A tyrosine on one strand of the target, a VOC domain-containing protein, was the landmark of the site considered here. Other tyrosines, several glutamates and a loop leucine made up much of the surrounding surface.

Target sequence: MASKGNDKRIDYVEFNVTDIAASKAFYGSAFGWTFTDYGPEYCEFADGRLTGGFTTLGPVRSGGPLVIIYADQIEDAQRRVEAAGGKIVKPIFTFPGGRRFHFADPDGYELAVWSAQ

The starting binder, a helical minibinder of 89 residues: QSLEERLYDEMASEVSHELYNNGIPAQGIRFVLRAIFDVYRRYGLAAFSEENLEELEESPSFRALPRPLYEAAIRIMRRYARRYAEALQ

The two are predicted to dock like this:
Amino acid sequence: MASKGNDKRIDYVEFNVTDIAASKAFYGSAFGWTFTDYGPEYCEFADGRLTGGFTTLGPVRSGGPLVIIYADQIEDAQRRVEAAGGKIVKPIFTFPGGRRFHFADPDGYELAVWSAQ
Amino acid sequence: QSLEERLYDEMASEVSHELYNNGIPAQGIRFVLRAIFDVYRRYGLAAFSEENLEELEESPSFRALPRPLYEAAIRIMRRYARRYAEALQ
Repeated sequence: MASKGNDKRIDYVEFNVTDIAASKAFYGSAFGWTFTDYGPEYCEFADGRLTGGFTTLGPVRSGGPLVIIYADQIEDAQRRVEAAGGKIVKPIFTFPGGRRFHFADPDGYELAVWSAQ
Repeated sequence: QSLEERLYDEMASEVSHELYNNGIPAQGIRFVLRAIFDVYRRYGLAAFSEENLEELEESPSFRALPRPLYEAAIRIMRRYARRYAEALQ
């Protein structure tokens, strides 16, 4: 039995969440992610490039690496995050290479969105 | 949500917590739940009261469970299927 093609590569990202329906609503409306439910305690998400999971079985964890999502239209992404109920932690700023903002998701996880534009 | 769908969700949750509380990581529980869901989608909740849960019991994810957890999951699933059958009477 083997997962294919990912030796020594990031394969899966798992979020411990308090409310799978809330997480699905947020990431679905903000970023267009899609979902497969396996029961009330586990949902698989896909962003078209990477697969991951939302689960209520474990505790919400603080800290960890910053997950950075790419957006073609960063102002639109910020509006979608706000409309979905996310909290902007750092508004759009410029850096060598592009622009970025940071937000908190429904469980308080800090993520960022960046664009080359 | 139908009675059958509610009982399925309760069953899936109880199995998930049993496995998690006994050391199975949530990522691994996903594969067990997939196998359970595939049986449920094809045959309904009543399938879990049957003597022959052969499709589920032959799945790699289910067979990989330590024996006590395998047996606990089966007992949970049979209990919910029985509750469903009794509710239809």

All structures and outcomes below came from computation, and none was measured in an experiment.

In the starting model, binder helix 1 lay against the target's loop residues P40, E41, L57 and G58. Helix 2 crossed the landmark tyrosine, Y38, and also reached target Y12 and Y42. Each candidate was built on the best design so far, called the template, and compared with it.

## Candidate 1: H17Q/Q27R/A47N

Binder H17, on helix 1, donated or accepted a hydrogen bond at target E41 and touched L57. Q27, on helix 2, rested against target Y12 and made a backbone hydrogen bond to E14, while A47 on helix 3 had no lasting contact. With all three replaced, the candidate ranked worse than the starting design and was set aside. It could not be placed reliably on the target, and no single substitution could be blamed.

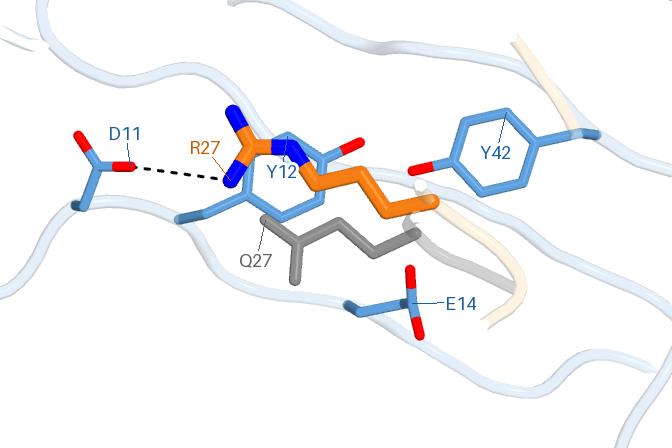
Q27R is shown near target D11, Y12, E14 and Y42, with the old side chain in gray, the new one in orange and target residues in blue. Dashes in these pictures mark polar contacts in a single prediction; a bond that most other predictions lack is treated as absent in the text.

## Candidate 2: L33A

Binder L33, on helix 2, leaned on target Y38. Trimming it to alanine was predicted to be tolerated, and the template stayed as it was. A33 only grazed the ring, which suggested that the leucine's packing had contributed little.

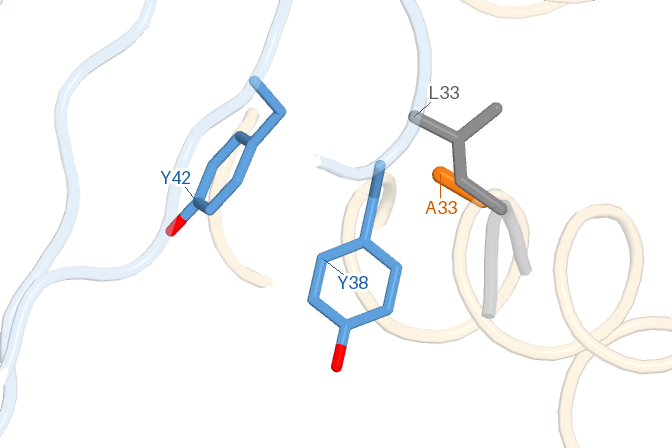
L33A is shown beside target Y38 and Y42.

## Candidate 3: S16I

The small S16 of binder helix 1 sat against target E41 and L57. With isoleucine there, the design was predicted to bind far worse and was dropped. No dependable bound arrangement emerged. A bulky, branched side chain probably did not fit where the helix approached the target's loops.

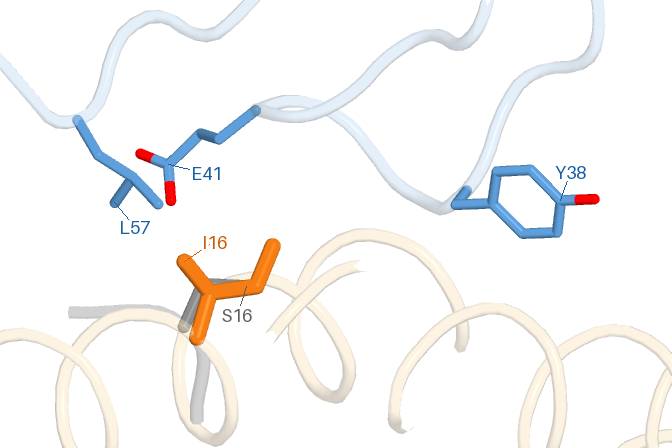
S16I is shown with target Y38, E41 and L57.

## Candidate 4: L33M

Methionine, a more flexible nonpolar residue, replaced the binder leucine next to target Y38. The candidate ranked level with the template and was not adopted. Like alanine, M33 made only glancing contact with Y38, again implying that close packing here was dispensable.

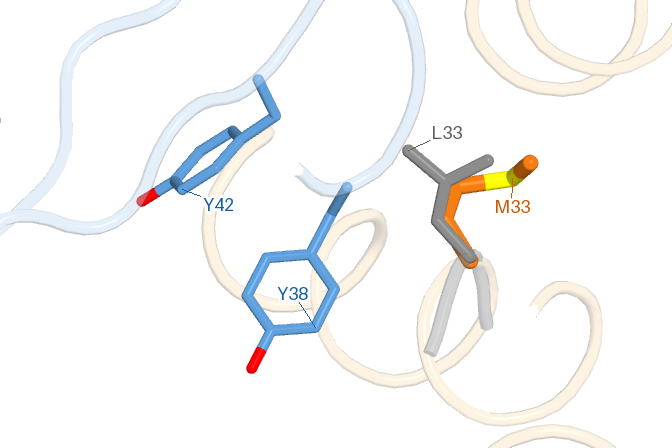
L33M is shown next to target Y38 and Y42.

## Candidate 5: R30E

Binder R30, on helix 2, lay among target Y12, Y38 and Y42, with a hydrogen bond to Y12 and a salt bridge to E44. Reversing its charge was predicted to be severely damaging, so arginine stayed. The complex could no longer be modelled with confidence. Glutamate would plausibly be repelled by target E44, and it offered the rings a shorter nonpolar stem.

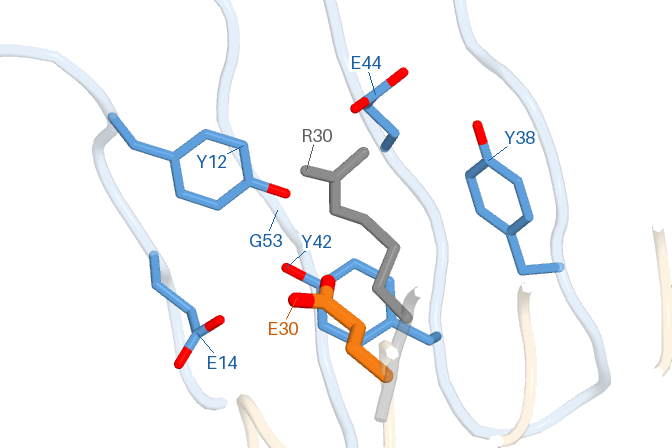
R30E, laid onto the earlier design's pose, is shown with target Y12, E14, Y38, Y42, E44 and G53.

## Candidate 6: R34K

One turn along helix 2, binder R34 touched target Y38 and hydrogen-bonded to it. The lysine variant ranked better and became the template. K34 kept the positive charge and the packing against Y38 but lost the hydrogen bond, so the contacts did not explain the gain.

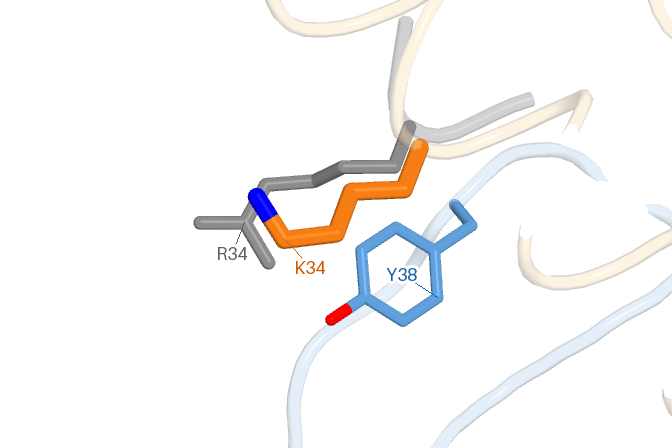
R34K is shown against target Y38.

## Candidate 7: Q27V

In the new template, binder Q27 only brushed target E14. Valine was predicted to be harmless, though without a benefit worth carrying forward. V27 lay against target Y12 and made a backbone hydrogen bond to E14, as glutamine had at the start. Such a bond needs no particular side chain, which may account for the tolerance.

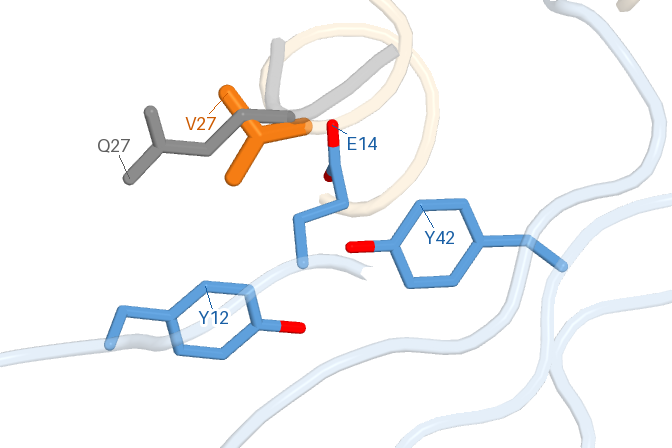
Q27V is shown with target Y12, E14 and Y42.

## Candidate 8: L33R

This substitution put a charged residue in place of binder L33, which still rested on target Y38. It ranked far worse and was discarded, and its position on the target was uncertain. Since alanine and methionine had both been accepted, the likely problem was the cost of burying a large charged group, more than the loss of leucine.

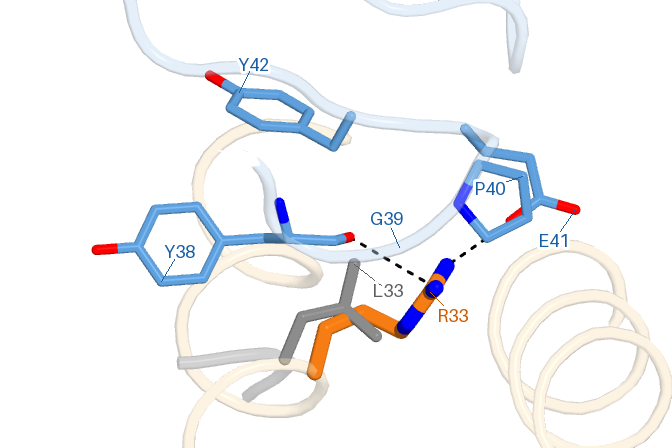
L33R is shown alongside target Y38, G39, P40, E41 and Y42.

## Candidate 9: I29M

Binder I29, on helix 2, made a nonpolar contact with target L57. The methionine variant was predicted to bind about as well, and isoleucine was retained. M29 touched target Y42 instead, apparently trading one hydrophobic contact for another of similar worth.

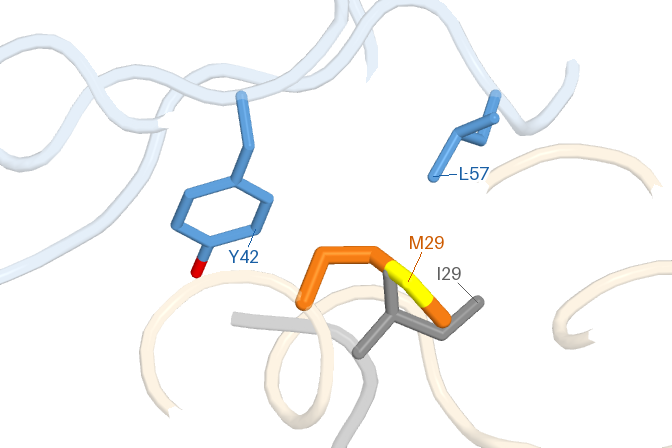
I29M is shown with target Y42 and L57.

## Candidate 10: R30M

Methionine removed the charge of binder R30, which was still salt-bridged to target E44 amid Y12, Y38 and Y42. The ranking hardly moved, and the template kept arginine. M30 stayed against Y12 and Y42, while binder K34 took over the salt bridge to E44. Set beside R30E, this suggested that a long side chain covering the rings could suffice without a positive charge, at least with a lysine nearby.

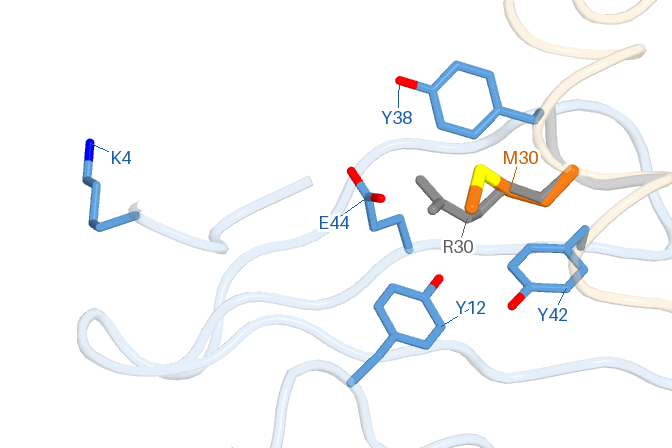
R30M is shown among target K4, Y12, Y38, Y42 and E44.

## Candidate 11: A26Q

Binder A26, near the start of helix 2, touched only target T55. Glutamine was predicted to be advantageous, and it joined R34K in the template.

Q26 hydrogen-bonded to target E14 and N16 and to the backbone of G58. Its amide, both a donor and an acceptor, probably helped by reaching polar groups that alanine could not.

The wider interface shifted too. Binder S13 met target P40, binder F37 met target T36, and binder Y20 gained a hydrogen bond to the backbone of target L57. In exchange, binder H17 left L57, binder L33 loosened from Y38, and binder R30 lost its salt bridge to E44.

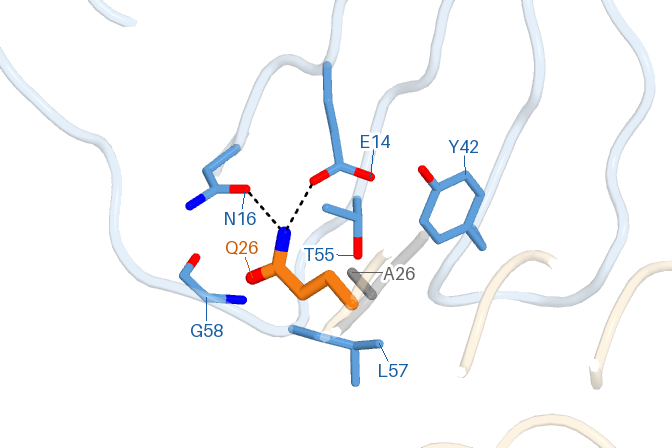
A26Q is shown with target E14, N16, Y42, T55, L57 and G58.

## Candidate 12: S16N/L33P/K34R

Binder S16 now lay against target L57, binder L33 skimmed Y38 and Y42, and binder K34 rested on Y38. The triple substitution was predicted to be very harmful and was rejected. It gave no trustworthy model of the complex. Proline may have disrupted helix 2, but the candidate also enlarged residue 16 and undid R34K, so the causes could not be separated.

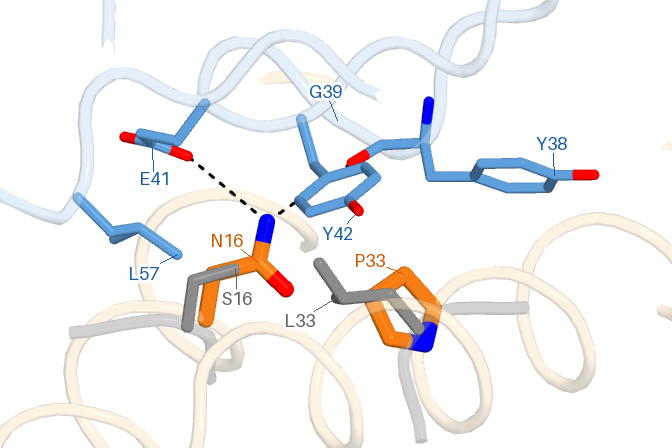
S16N and L33P are shown with target Y38, G39, E41, Y42 and L57.

## Candidate 13: S49E

S49, on binder helix 3, had no consistent contact with the target. Glutamate ranked about the same and was not kept. E49 likewise stayed out of the interface, so its charge was presumably too distant to matter to the target's acidic residues.

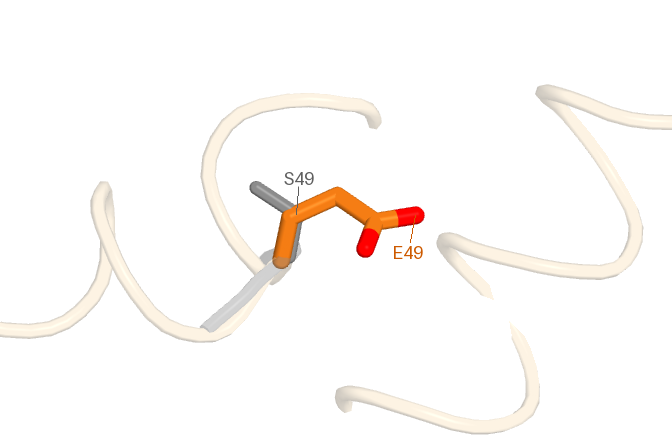
S49E is shown with no target residue near enough to be drawn.

## Candidate 14: F37R

The ring of binder F37, on helix 2, covered target T36 and Y38. With arginine in its place, the candidate was predicted to bind much worse, and the template stood.

R37 still touched Y38 and hydrogen-bonded to the backbone of target D37, but it left T36, and binder Y8 lost a hydrogen bond to the Y38 backbone. Fresh packing by binder H17 and Q26 around target L57 evidently did not compensate. A flat, neutral ring seemed to suit this strand better than a flexible cation.

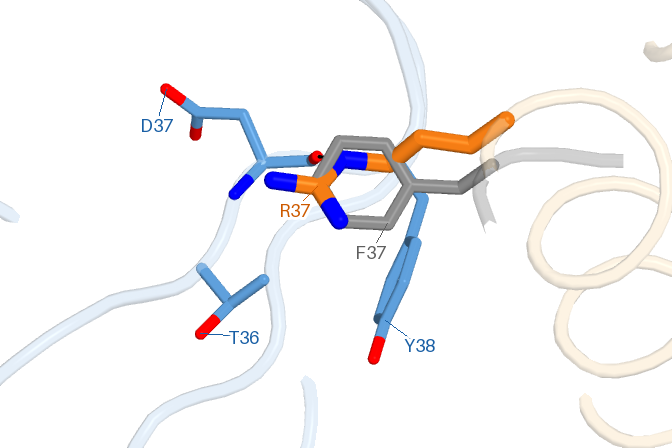
F37R is shown beside target T36, D37 and Y38.

## Candidate 15: S16T/Y20R/R30M

Binder S16 and Y20 both touched target L57, with Y20 also bonding to its backbone and covering G58. Binder R30 lay on target Y12 and Y42. Together the substitutions ranked far worse, and none was carried forward.

T16 and R20 preserved the L57 contacts, but R20 lost G58 and M30 held only Y42. Binder Q26 gave up its hydrogen bond to target N16 and touched L57, while binder K34 paired with target E44. R30M alone had been tolerated on an earlier template, which cast suspicion on the helix 1 changes without isolating either.

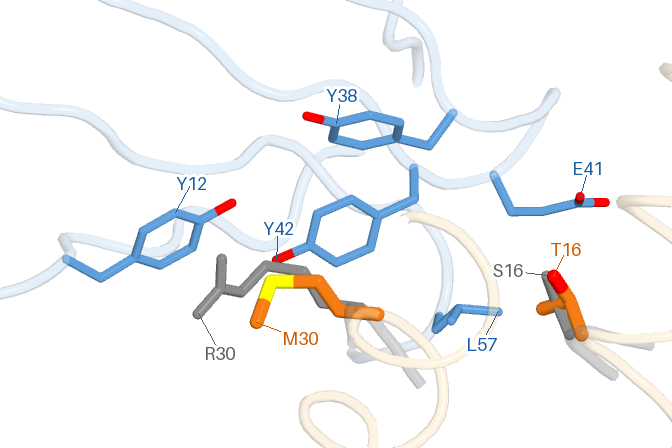
R30M and S16T are shown with target Y12, Y38, E41, Y42 and L57.

## Candidate 16: F37M

Methionine kept binder position 37 nonpolar but removed the ring that lay over target T36 and Y38. The candidate ranked worse, though less severely than with arginine, and phenylalanine remained.

M37 reached only Y38. Binder H17 and Q26 again gained packing, but binder Y8 and Y20 lost their hydrogen bonds to the target backbone, and binder S13 left target P40. Hydrophobicity alone thus seemed insufficient, perhaps because the ring helped to seat both helices.

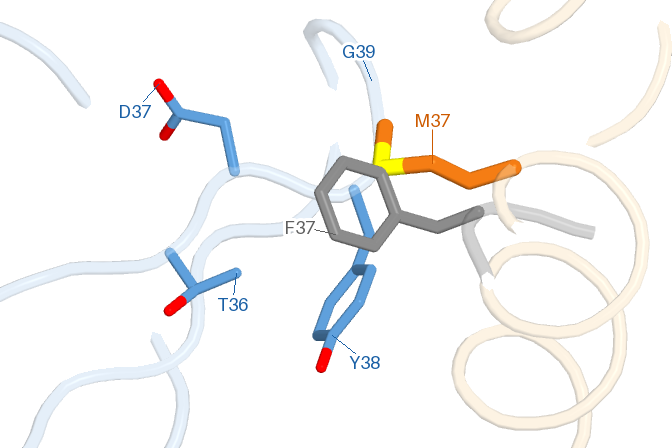
F37M is shown with target T36, D37, Y38 and G39.

## Candidate 17: F37Y

Tyrosine added a hydroxyl to the binder ring facing target T36 and Y38. The change was predicted to be neutral and left the template unaltered. Y37 kept the same contacts, supporting the inference that an aromatic ring was what mattered here.

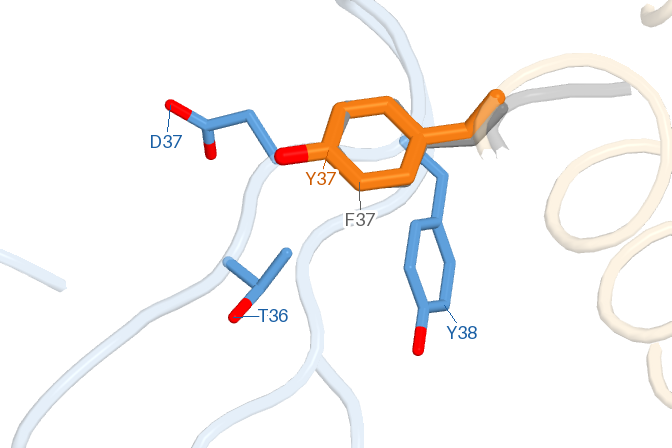
F37Y is shown against target T36, D37 and Y38.

## Candidate 18: D9N/H17K/F37Y

On helix 1, binder D9 touched target P40 and binder H17 hydrogen-bonded to target E41. Both were replaced, along with the F37 that covered target T36 and Y38. This candidate was predicted to bind better and became the template.

N9 and Y37 kept their predecessors' contacts. K17 formed a salt bridge with E41, and binder S16 gained a hydrogen bond to the same glutamate. Removing a negative charge and adding a positive one plausibly suited the acidic surface. F37Y alone had been neutral, so the gain probably involved D9N, H17K or both, although neither was tried separately.

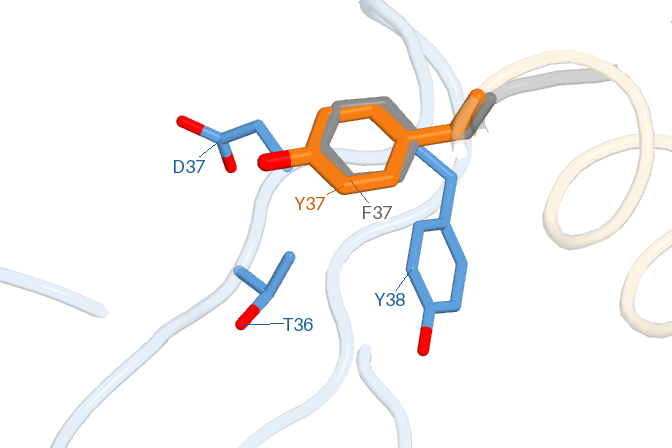
F37Y, one of this candidate's substitutions, is shown with target T36, D37 and Y38.

## The resulting design

Candidate 18 was the best design overall. It carried D9N/H17K/A26Q/R34K/F37Y and ranked far better than the start.

Final sequence: QSLEERLYNEMASEVSKELYNNGIPQQGIRFVLKAIYDVYRRYGLAAFSEENLEELEESPSFRALPRPLYEAAIRIMRRYARRYAEALQ

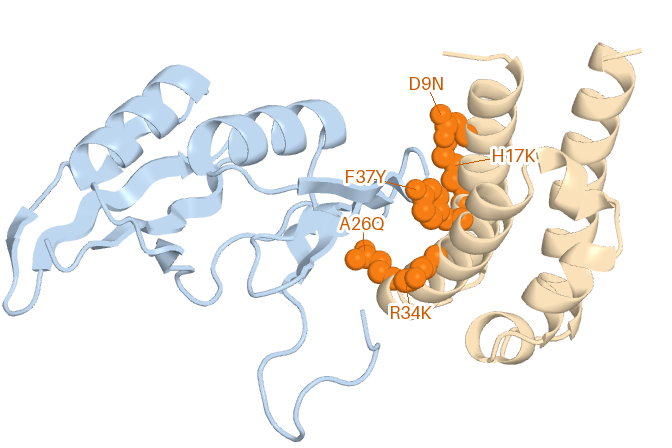
The whole final complex is shown with the target in pale blue, the binder in pale orange and the side chains that differ from the start as orange spheres.

## What the target favored

On binder helix 2, the predictions favored glutamine at 26 to hydrogen-bond with target E14, N16 and G58, lysine over arginine at 34 against target Y38, and an aromatic ring at 37 across target T36 and Y38. Position 30 suited a long side chain, arginine or methionine, lying on target Y12 and Y42. Positions 27, 29 and 33 accepted modest nonpolar replacements.

On helix 1, the favored design surrounded target E41 with binder S13, S16 and K17 and placed a neutral N9 against target P40. Binder Y8 and Y20 hydrogen-bonded to the target backbone at Y38 and L57, though their individual worth was not isolated.

The predictions disfavored a bulky branched residue at binder position 16, a negative charge at 30, arginine and possibly proline at 33, and loss of the ring at 37.